Target, a putative YlxM/p13-like helix-turn-helix protein from Selenomonas (possibly a single domain of it): MNQKSKDARSQLKRATRREFERLVYEAMLTPMQEHIIRLHIVKDVSVPIIAMRMALSETTVRNNLAAIYDKVAKI

Starting binder, a nanobody numbered sequentially rather than by an antibody scheme: QVQLVESGGGLVRTGGSLRLSCAASGSISGIPSMKWYRQAPGLQREWIATIFRSGRIRYASSVEGRFTGSRENEETVYLYLNNLEPEDTAVYYCEVLDPSTLEIYWGQGTQVTVSS

Predicted starting complex, target first:
């Protein structure tokens, strides 16, 4: 994960609720990506548990997290 | 209550240009995020451009290089449509997120029709 994506992840983690919702709106996330980021960042759910809950592979969850951070970095 | 009004649409020949505007009426606190979409009959709504609070603008690949967005002020943005083609025929909508309330507003749209 490059520095811009690490910065985006940090921004999401530190965001107020208003800031988080604005970032999600501006990033143009898919419905699946939005579900993943809310579980991971807001609810602090681990990748393995997200994968289990959503019937996805852990690789798919990680790939979508990377895509999410890339989209947020491009805001 | 906030209302968005899109305007500037019309009938234009292939190769022509139009300037669309989106103006908010009412009170929006701060600088909003604004998006342009379009919808042709029978098709899904298509994202065209986002004008971020920072002033930076992103475009969908289908229109990049031909369409240019700009922000005049906190309440008004423009979308300049250049080198128009019949495929650009659609109702064009703007959408606004109020940064303080997180409410999303959109208008009734403005029709763009491009003839051969």

The site is a largely helical surface formed by target Arg17, Arg18, Glu19, Glu21, Arg22, Tyr25, Glu26, Arg38 and Lys74, with Met28 and Ile75 in loops. The nanobody meets it with all three complementarity-determining regions (CDRs) and with framework Trp47, which rests on target Met28. Every structure and outcome here is a computed prediction, with no laboratory measurement behind it. All mutations are in the nanobody, and each variant is built on and compared with the current lead, initially the starting design.

With R58F and L102N together, predicted affinity falls sharply. In the lead, Arg58 of CDR2 hydrogen-bonds to the backbone of target Lys74, and Leu102 of CDR3 lies against target Arg18 and Glu21. A phenylalanine side chain cannot make that bond and asparagine offers less nonpolar surface, but the variant has no reliable pose and either mutation could be responsible.

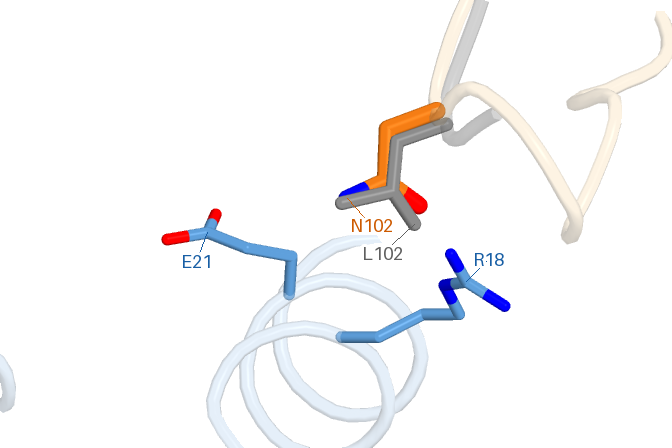
L102N near target Arg18 and Glu21, with the old side chain gray, the new one orange and target residues blue. Here and below, any dashes link polar atoms that lie close in one sampled model; only those that persist from model to model count as bonds in the text.

L97G is predicted to be severely damaging. Leu97 of CDR3 packs against target Arg22 and Tyr25. Glycine removes that side chain and loosens the backbone, which may explain why no dependable complex emerges.

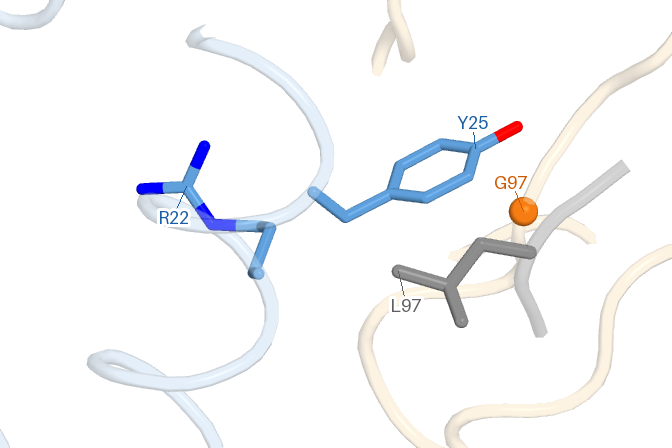
L97G with target Arg22 and Tyr25.

The pair K35V and R56Y is expected to reduce affinity greatly. Lys35 of CDR1 hydrogen-bonds to the backbone of target Tyr25 and contacts Met28, while Arg56 of CDR2 bonds to the backbone of target Lys74 and Ile75. Two long, charged donors are replaced at once and the binding mode becomes uncertain, so their contributions cannot be separated.

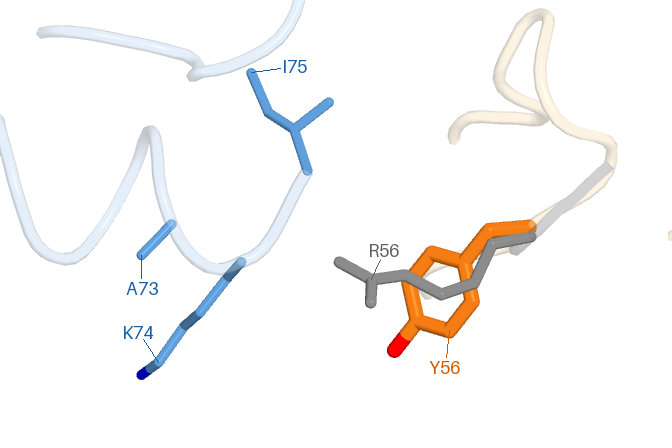
R56Y, overlaid on the earlier pose, with target Ala73, Lys74 and Ile75.

L97E brings a steep fall in predicted affinity. Glutamate might seem a partner for target Arg22, but it puts a charge where leucine covers the target's Tyr25 ring, and the model cannot place the variant with confidence. Together with the glycine result, this suggests that position 97 needs hydrophobic bulk.

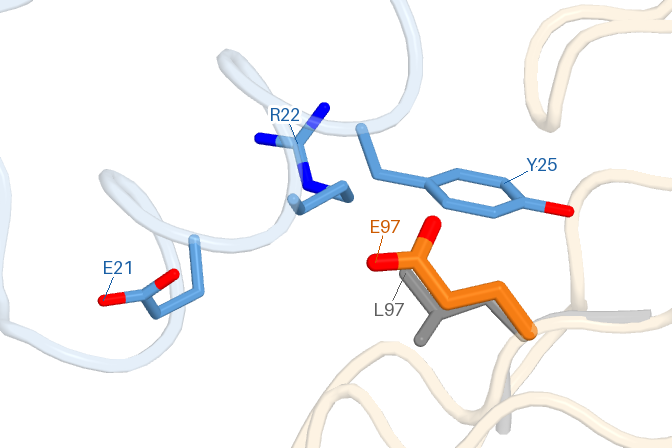
L97E, overlaid on the earlier pose, with target Glu21, Arg22 and Tyr25.

For E95L, the prediction is a large loss of affinity. Glu95 of CDR3 both packs against target Tyr25 and hydrogen-bonds to it. A leucine side chain could only pack, and the absence of a credible pose suggests that the polar interaction matters.

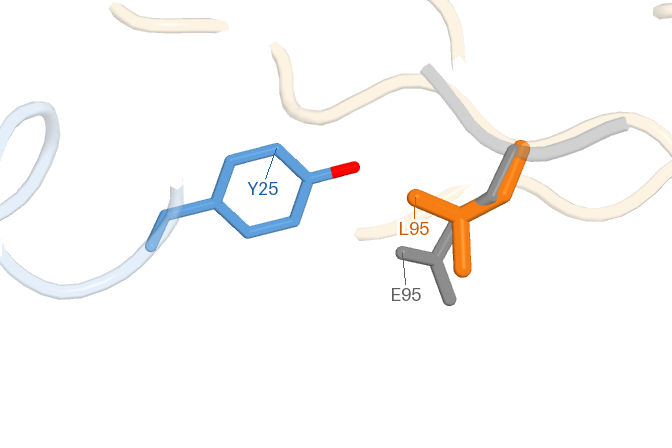
E95L, overlaid on the earlier pose, with target Tyr25.

Combining I31D and S100D is predicted to be advantageous. Ser100 of CDR3 only grazes target Arg18, whereas Asp100 forms a salt bridge with it. Position 31 in CDR1 has no stable target contact before or after, so the bridge is the likelier explanation, although neither mutation is tested alone. Both are carried into the new lead.

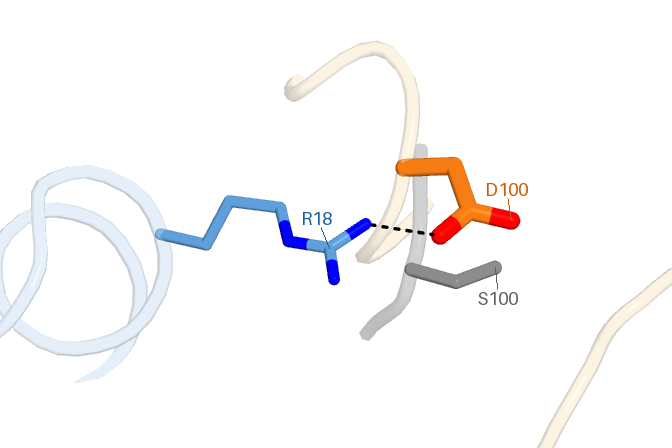
S100D with target Arg18.

Predicted affinity falls with M34F. Met34 of CDR1 only brushes target Tyr25, and Phe34 makes no lasting contact. So marginal a difference does not readily account for the result.

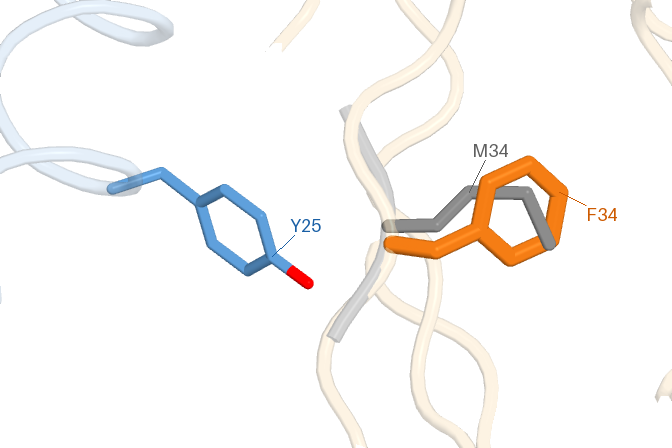
M34F with target Tyr25.

The CDR2 triple mutation F52N, R56T and R58S is expected to reduce affinity drastically. In the lead, Phe52 packs on target Glu26 and Ile75, Arg56 bonds to the target backbone at Lys74 and Ile75, and Arg58 now scarcely reaches Lys74. The shorter, polar replacements plausibly strip this edge of packing and reach, and no trustworthy pose remains.

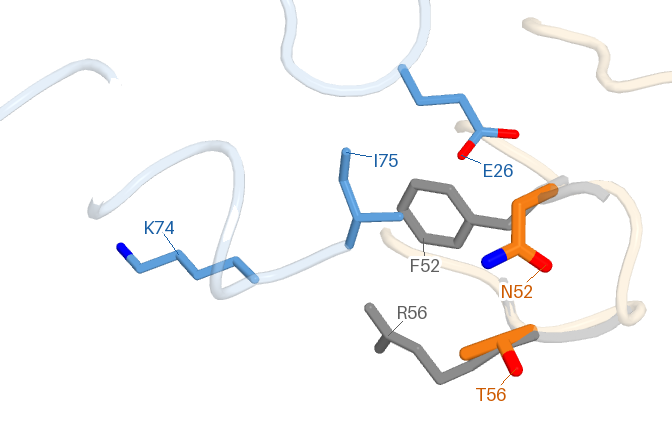
F52N and R56T, overlaid on the earlier pose, with target Glu26, Lys74 and Ile75.

A variant carrying S33D, M34F, V96I and D100Q is predicted to be highly damaging. Ser33 of CDR1 hydrogen-bonds to target Glu26, which an aspartate would tend to repel, and neutral Gln100 cannot keep the salt bridge to target Arg18. Met34 and Val96 are only at the fringe of target Tyr25. With the pose unresolved, the electrostatic explanation remains tentative.

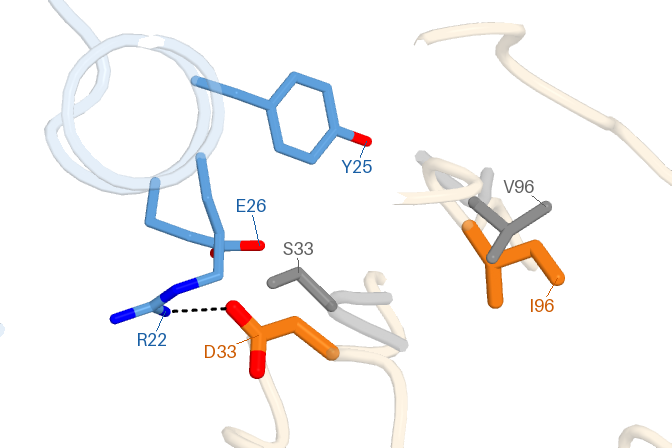
S33D and V96I with target Arg22, Tyr25 and Glu26.

R56N alone lowers predicted affinity. The complex is not modelled reliably, but asparagine is probably too short to reach the backbone of target Lys74 and Ile75 as arginine does. This isolates a contribution from Arg56, which earlier variants change only alongside other residues.

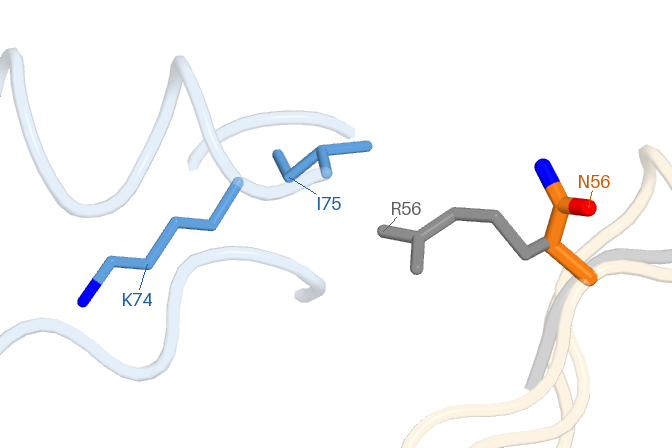
R56N, overlaid on the earlier pose, with target Lys74 and Ile75.

When S33G is paired with R58Q, predicted affinity drops steeply. Glycine gives up the serine's hydrogen bond to target Glu26 and its packing on Tyr25, while glutamine removes a charge that lies only loosely against target Lys74. No convincing pose is found, and the loss cannot be assigned to either mutation.

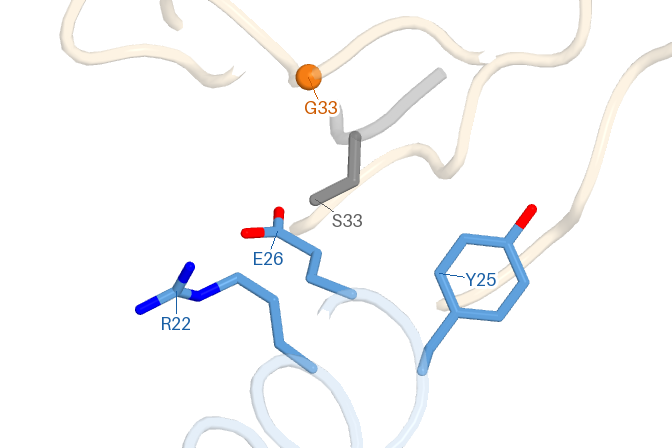
S33G with target Arg22, Tyr25 and Glu26.

L102R is expected to enhance affinity. Leu102 simply packs on target Arg18 and Glu21, whereas Arg102 keeps the Glu21 packing and adds a salt bridge to it, apparently outweighing the nearby positive charges of target Arg17 and Arg38. Elsewhere, binder Ser29 gains a hydrogen bond to target Arg18, binder Pro99 settles against the same residue, and binder Leu97 shifts from target Arg22 to Glu21. This variant becomes the current lead.

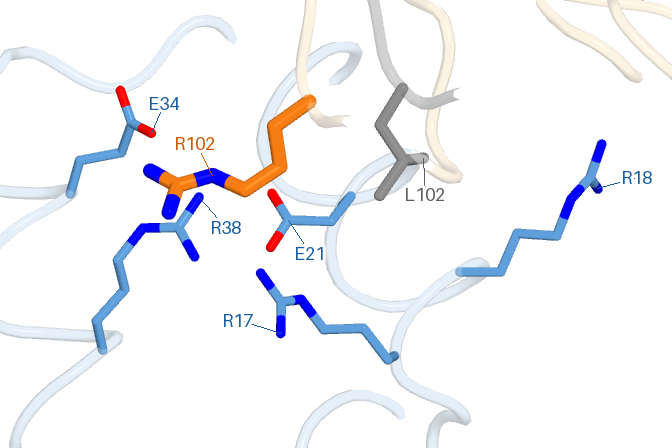
L102R with target Arg17, Arg18, Glu21, Glu34 and Arg38.

Together, S29G, F52N, V96I and L97F are predicted to be damaging. Gly29 loses the serine's hydrogen bonds to target Arg18. Asn52 and Phe97 keep the packing partners of the residues they replace, and position 96 stays peripheral. Target Tyr25 also loses a backbone hydrogen bond with binder Glu95 and the packing of binder Ile104. These losses may outweigh new packing between binder Arg56 and target Ile75.

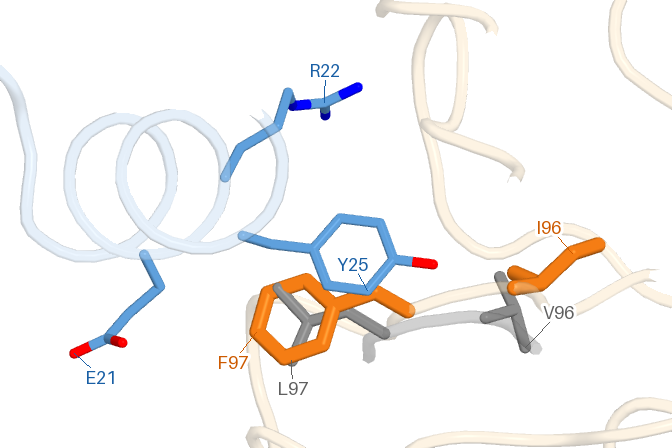
L97F and V96I with target Glu21, Arg22 and Tyr25.

With S33G, F52L and L97F, predicted affinity rises. Leu52 still packs on target Glu26 and Ile75, and Phe97 on target Glu21 and Tyr25. Gly33 gives up the bond to target Glu26, but CDR1 now engages target Arg22 through a salt bridge from Asp31 and backbone hydrogen bonds from Asp31 and Pro32. Glycine may allow this rearrangement, which appears to offset weaker engagement by binder Arg56, Glu95 and Asp100. S33G and L97F each appear in an earlier unfavorable variant, so the accompanying residues seem to matter. All three mutations enter the lead.

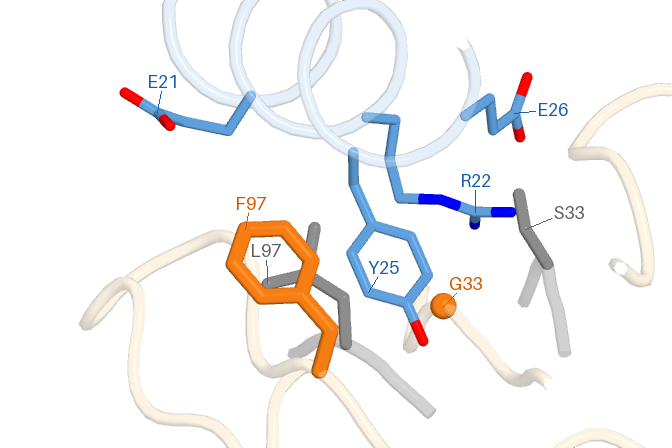
L97F and S33G with target Glu21, Arg22, Tyr25 and Glu26.

The set I28T, D31L, G33S and I57A is expected to reduce affinity substantially. Ser33 regains its bond to target Glu26, but Leu31 makes no stable contact, and the bonds from binder positions 31 and 32 to target Arg22 disappear. Positions 28 and 57 remain away from the target. Losing the Arg22 network is the most plausible cause, although the mutations at 31 and 33 could each disrupt it.

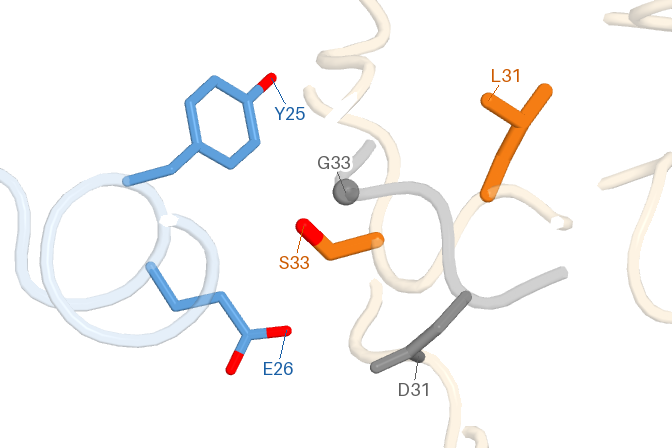
G33S and D31L, with the old binder overlaid on the new pose, near target Tyr25 and Glu26.

Predicted affinity falls far below that of the lead with I51V, L52M, F97Y and R102Y. In the lead, Ile51 bonds to target Arg22 through its backbone, which valine could also do, and Leu52 packs on target Glu26 and Ile75. Tyr97 adds a hydroxyl to a ring lying against target Glu21 and Tyr25, and Tyr102 removes the positive charge beside that glutamate. The pose is too uncertain to distinguish these effects.

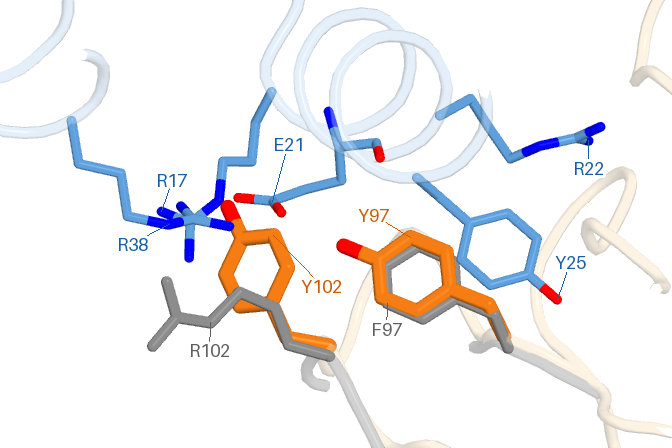
R102Y and F97Y, overlaid on the earlier pose, with target Arg17, Glu21, Arg22, Tyr25 and Arg38.

L52Y with S54N is predicted to be strongly damaging. Tyr52 packs on target Glu26 and Ile75 as leucine does, and position 54 has no persistent contact in either form. The contacts do not explain this result.

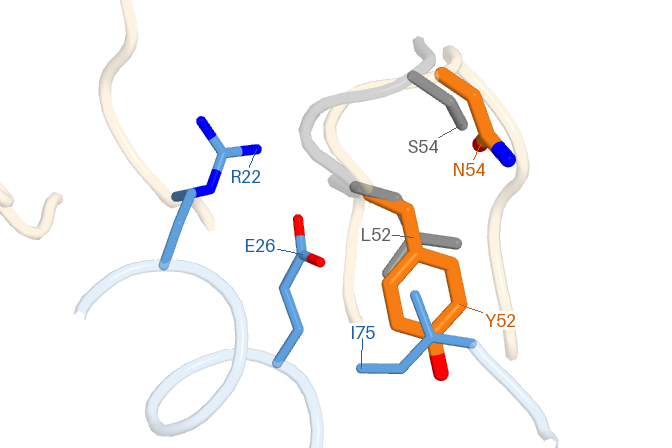
L52Y and S54N with target Arg22, Glu26 and Ile75.

Introducing M34F, I51Y, R58K and I104K raises predicted affinity. Lys104 of CDR3 packs on target Tyr25, which Ile104 no longer contacts in the lead, and its long aliphatic stem suits an aromatic face. Tyr51 preserves the backbone bond to target Arg22, while Phe34 and Lys58 touch the target only lightly. The added packing is a possible cause, but no mutation is isolated, and M34F alone is unfavorable in an earlier lead. All four are retained.

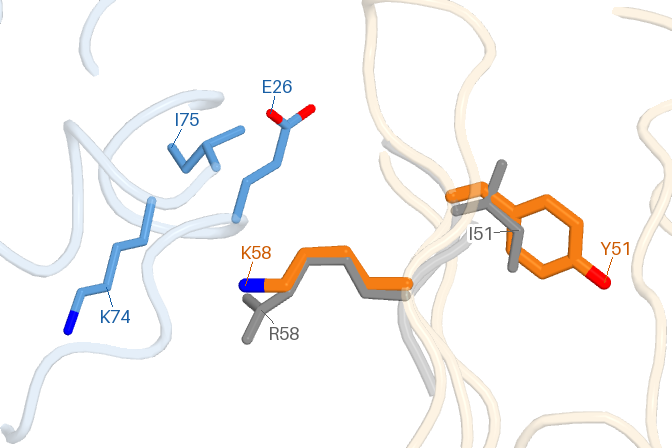
I51Y and R58K with target Glu26, Lys74 and Ile75.

This last variant is the best overall, with a confidently modelled interface and a predicted affinity far above that of the starting design. It carries I31D, S33G, M34F, I51Y, F52L, R58K, L97F, S100D, L102R and I104K.

Final sequence: QVQLVESGGGLVRTGGSLRLSCAASGSISGDPGFKWYRQAPGLQREWIATYLRSGRIKYASSVEGRFTGSRENEETVYLYLNNLEPEDTAVYYCEVFDPDTREKYWGQGTQVTVSS

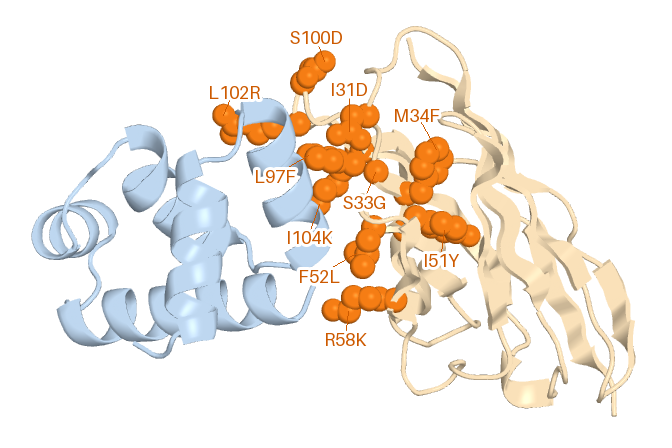
The whole final complex, with the target pale blue, the binder pale orange and side chains that differ from the start shown as orange spheres.

The predictions favor a binder that surrounds target Tyr25 with a hydrophobic leucine or phenylalanine at position 97, hydrogen bonds from Glu95 and Lys35, and packing from Lys104. Around this center they favor complementary charge: binder Asp100 for target Arg18, Asp31 for target Arg22, and Arg102 beside target Glu21. Target Arg22 also bonds to the binder backbone at positions 31, 32 and 51, an arrangement seen with glycine at 33. At the other edge, the preferred designs place leucine or phenylalanine at 52 against target Glu26 and Ile75, use the long Arg56 to reach the backbone of target Ile75, and keep Trp47 on target Met28.

The clearest changes to avoid, each predicted to be damaging alone, are glycine or glutamate at binder position 97, leucine at 95 and asparagine at 56. Variants that remove either of the arginine-facing aspartates, or put aspartate at 33 or tyrosine at 52, are also disfavored, although that evidence comes only from combined mutations.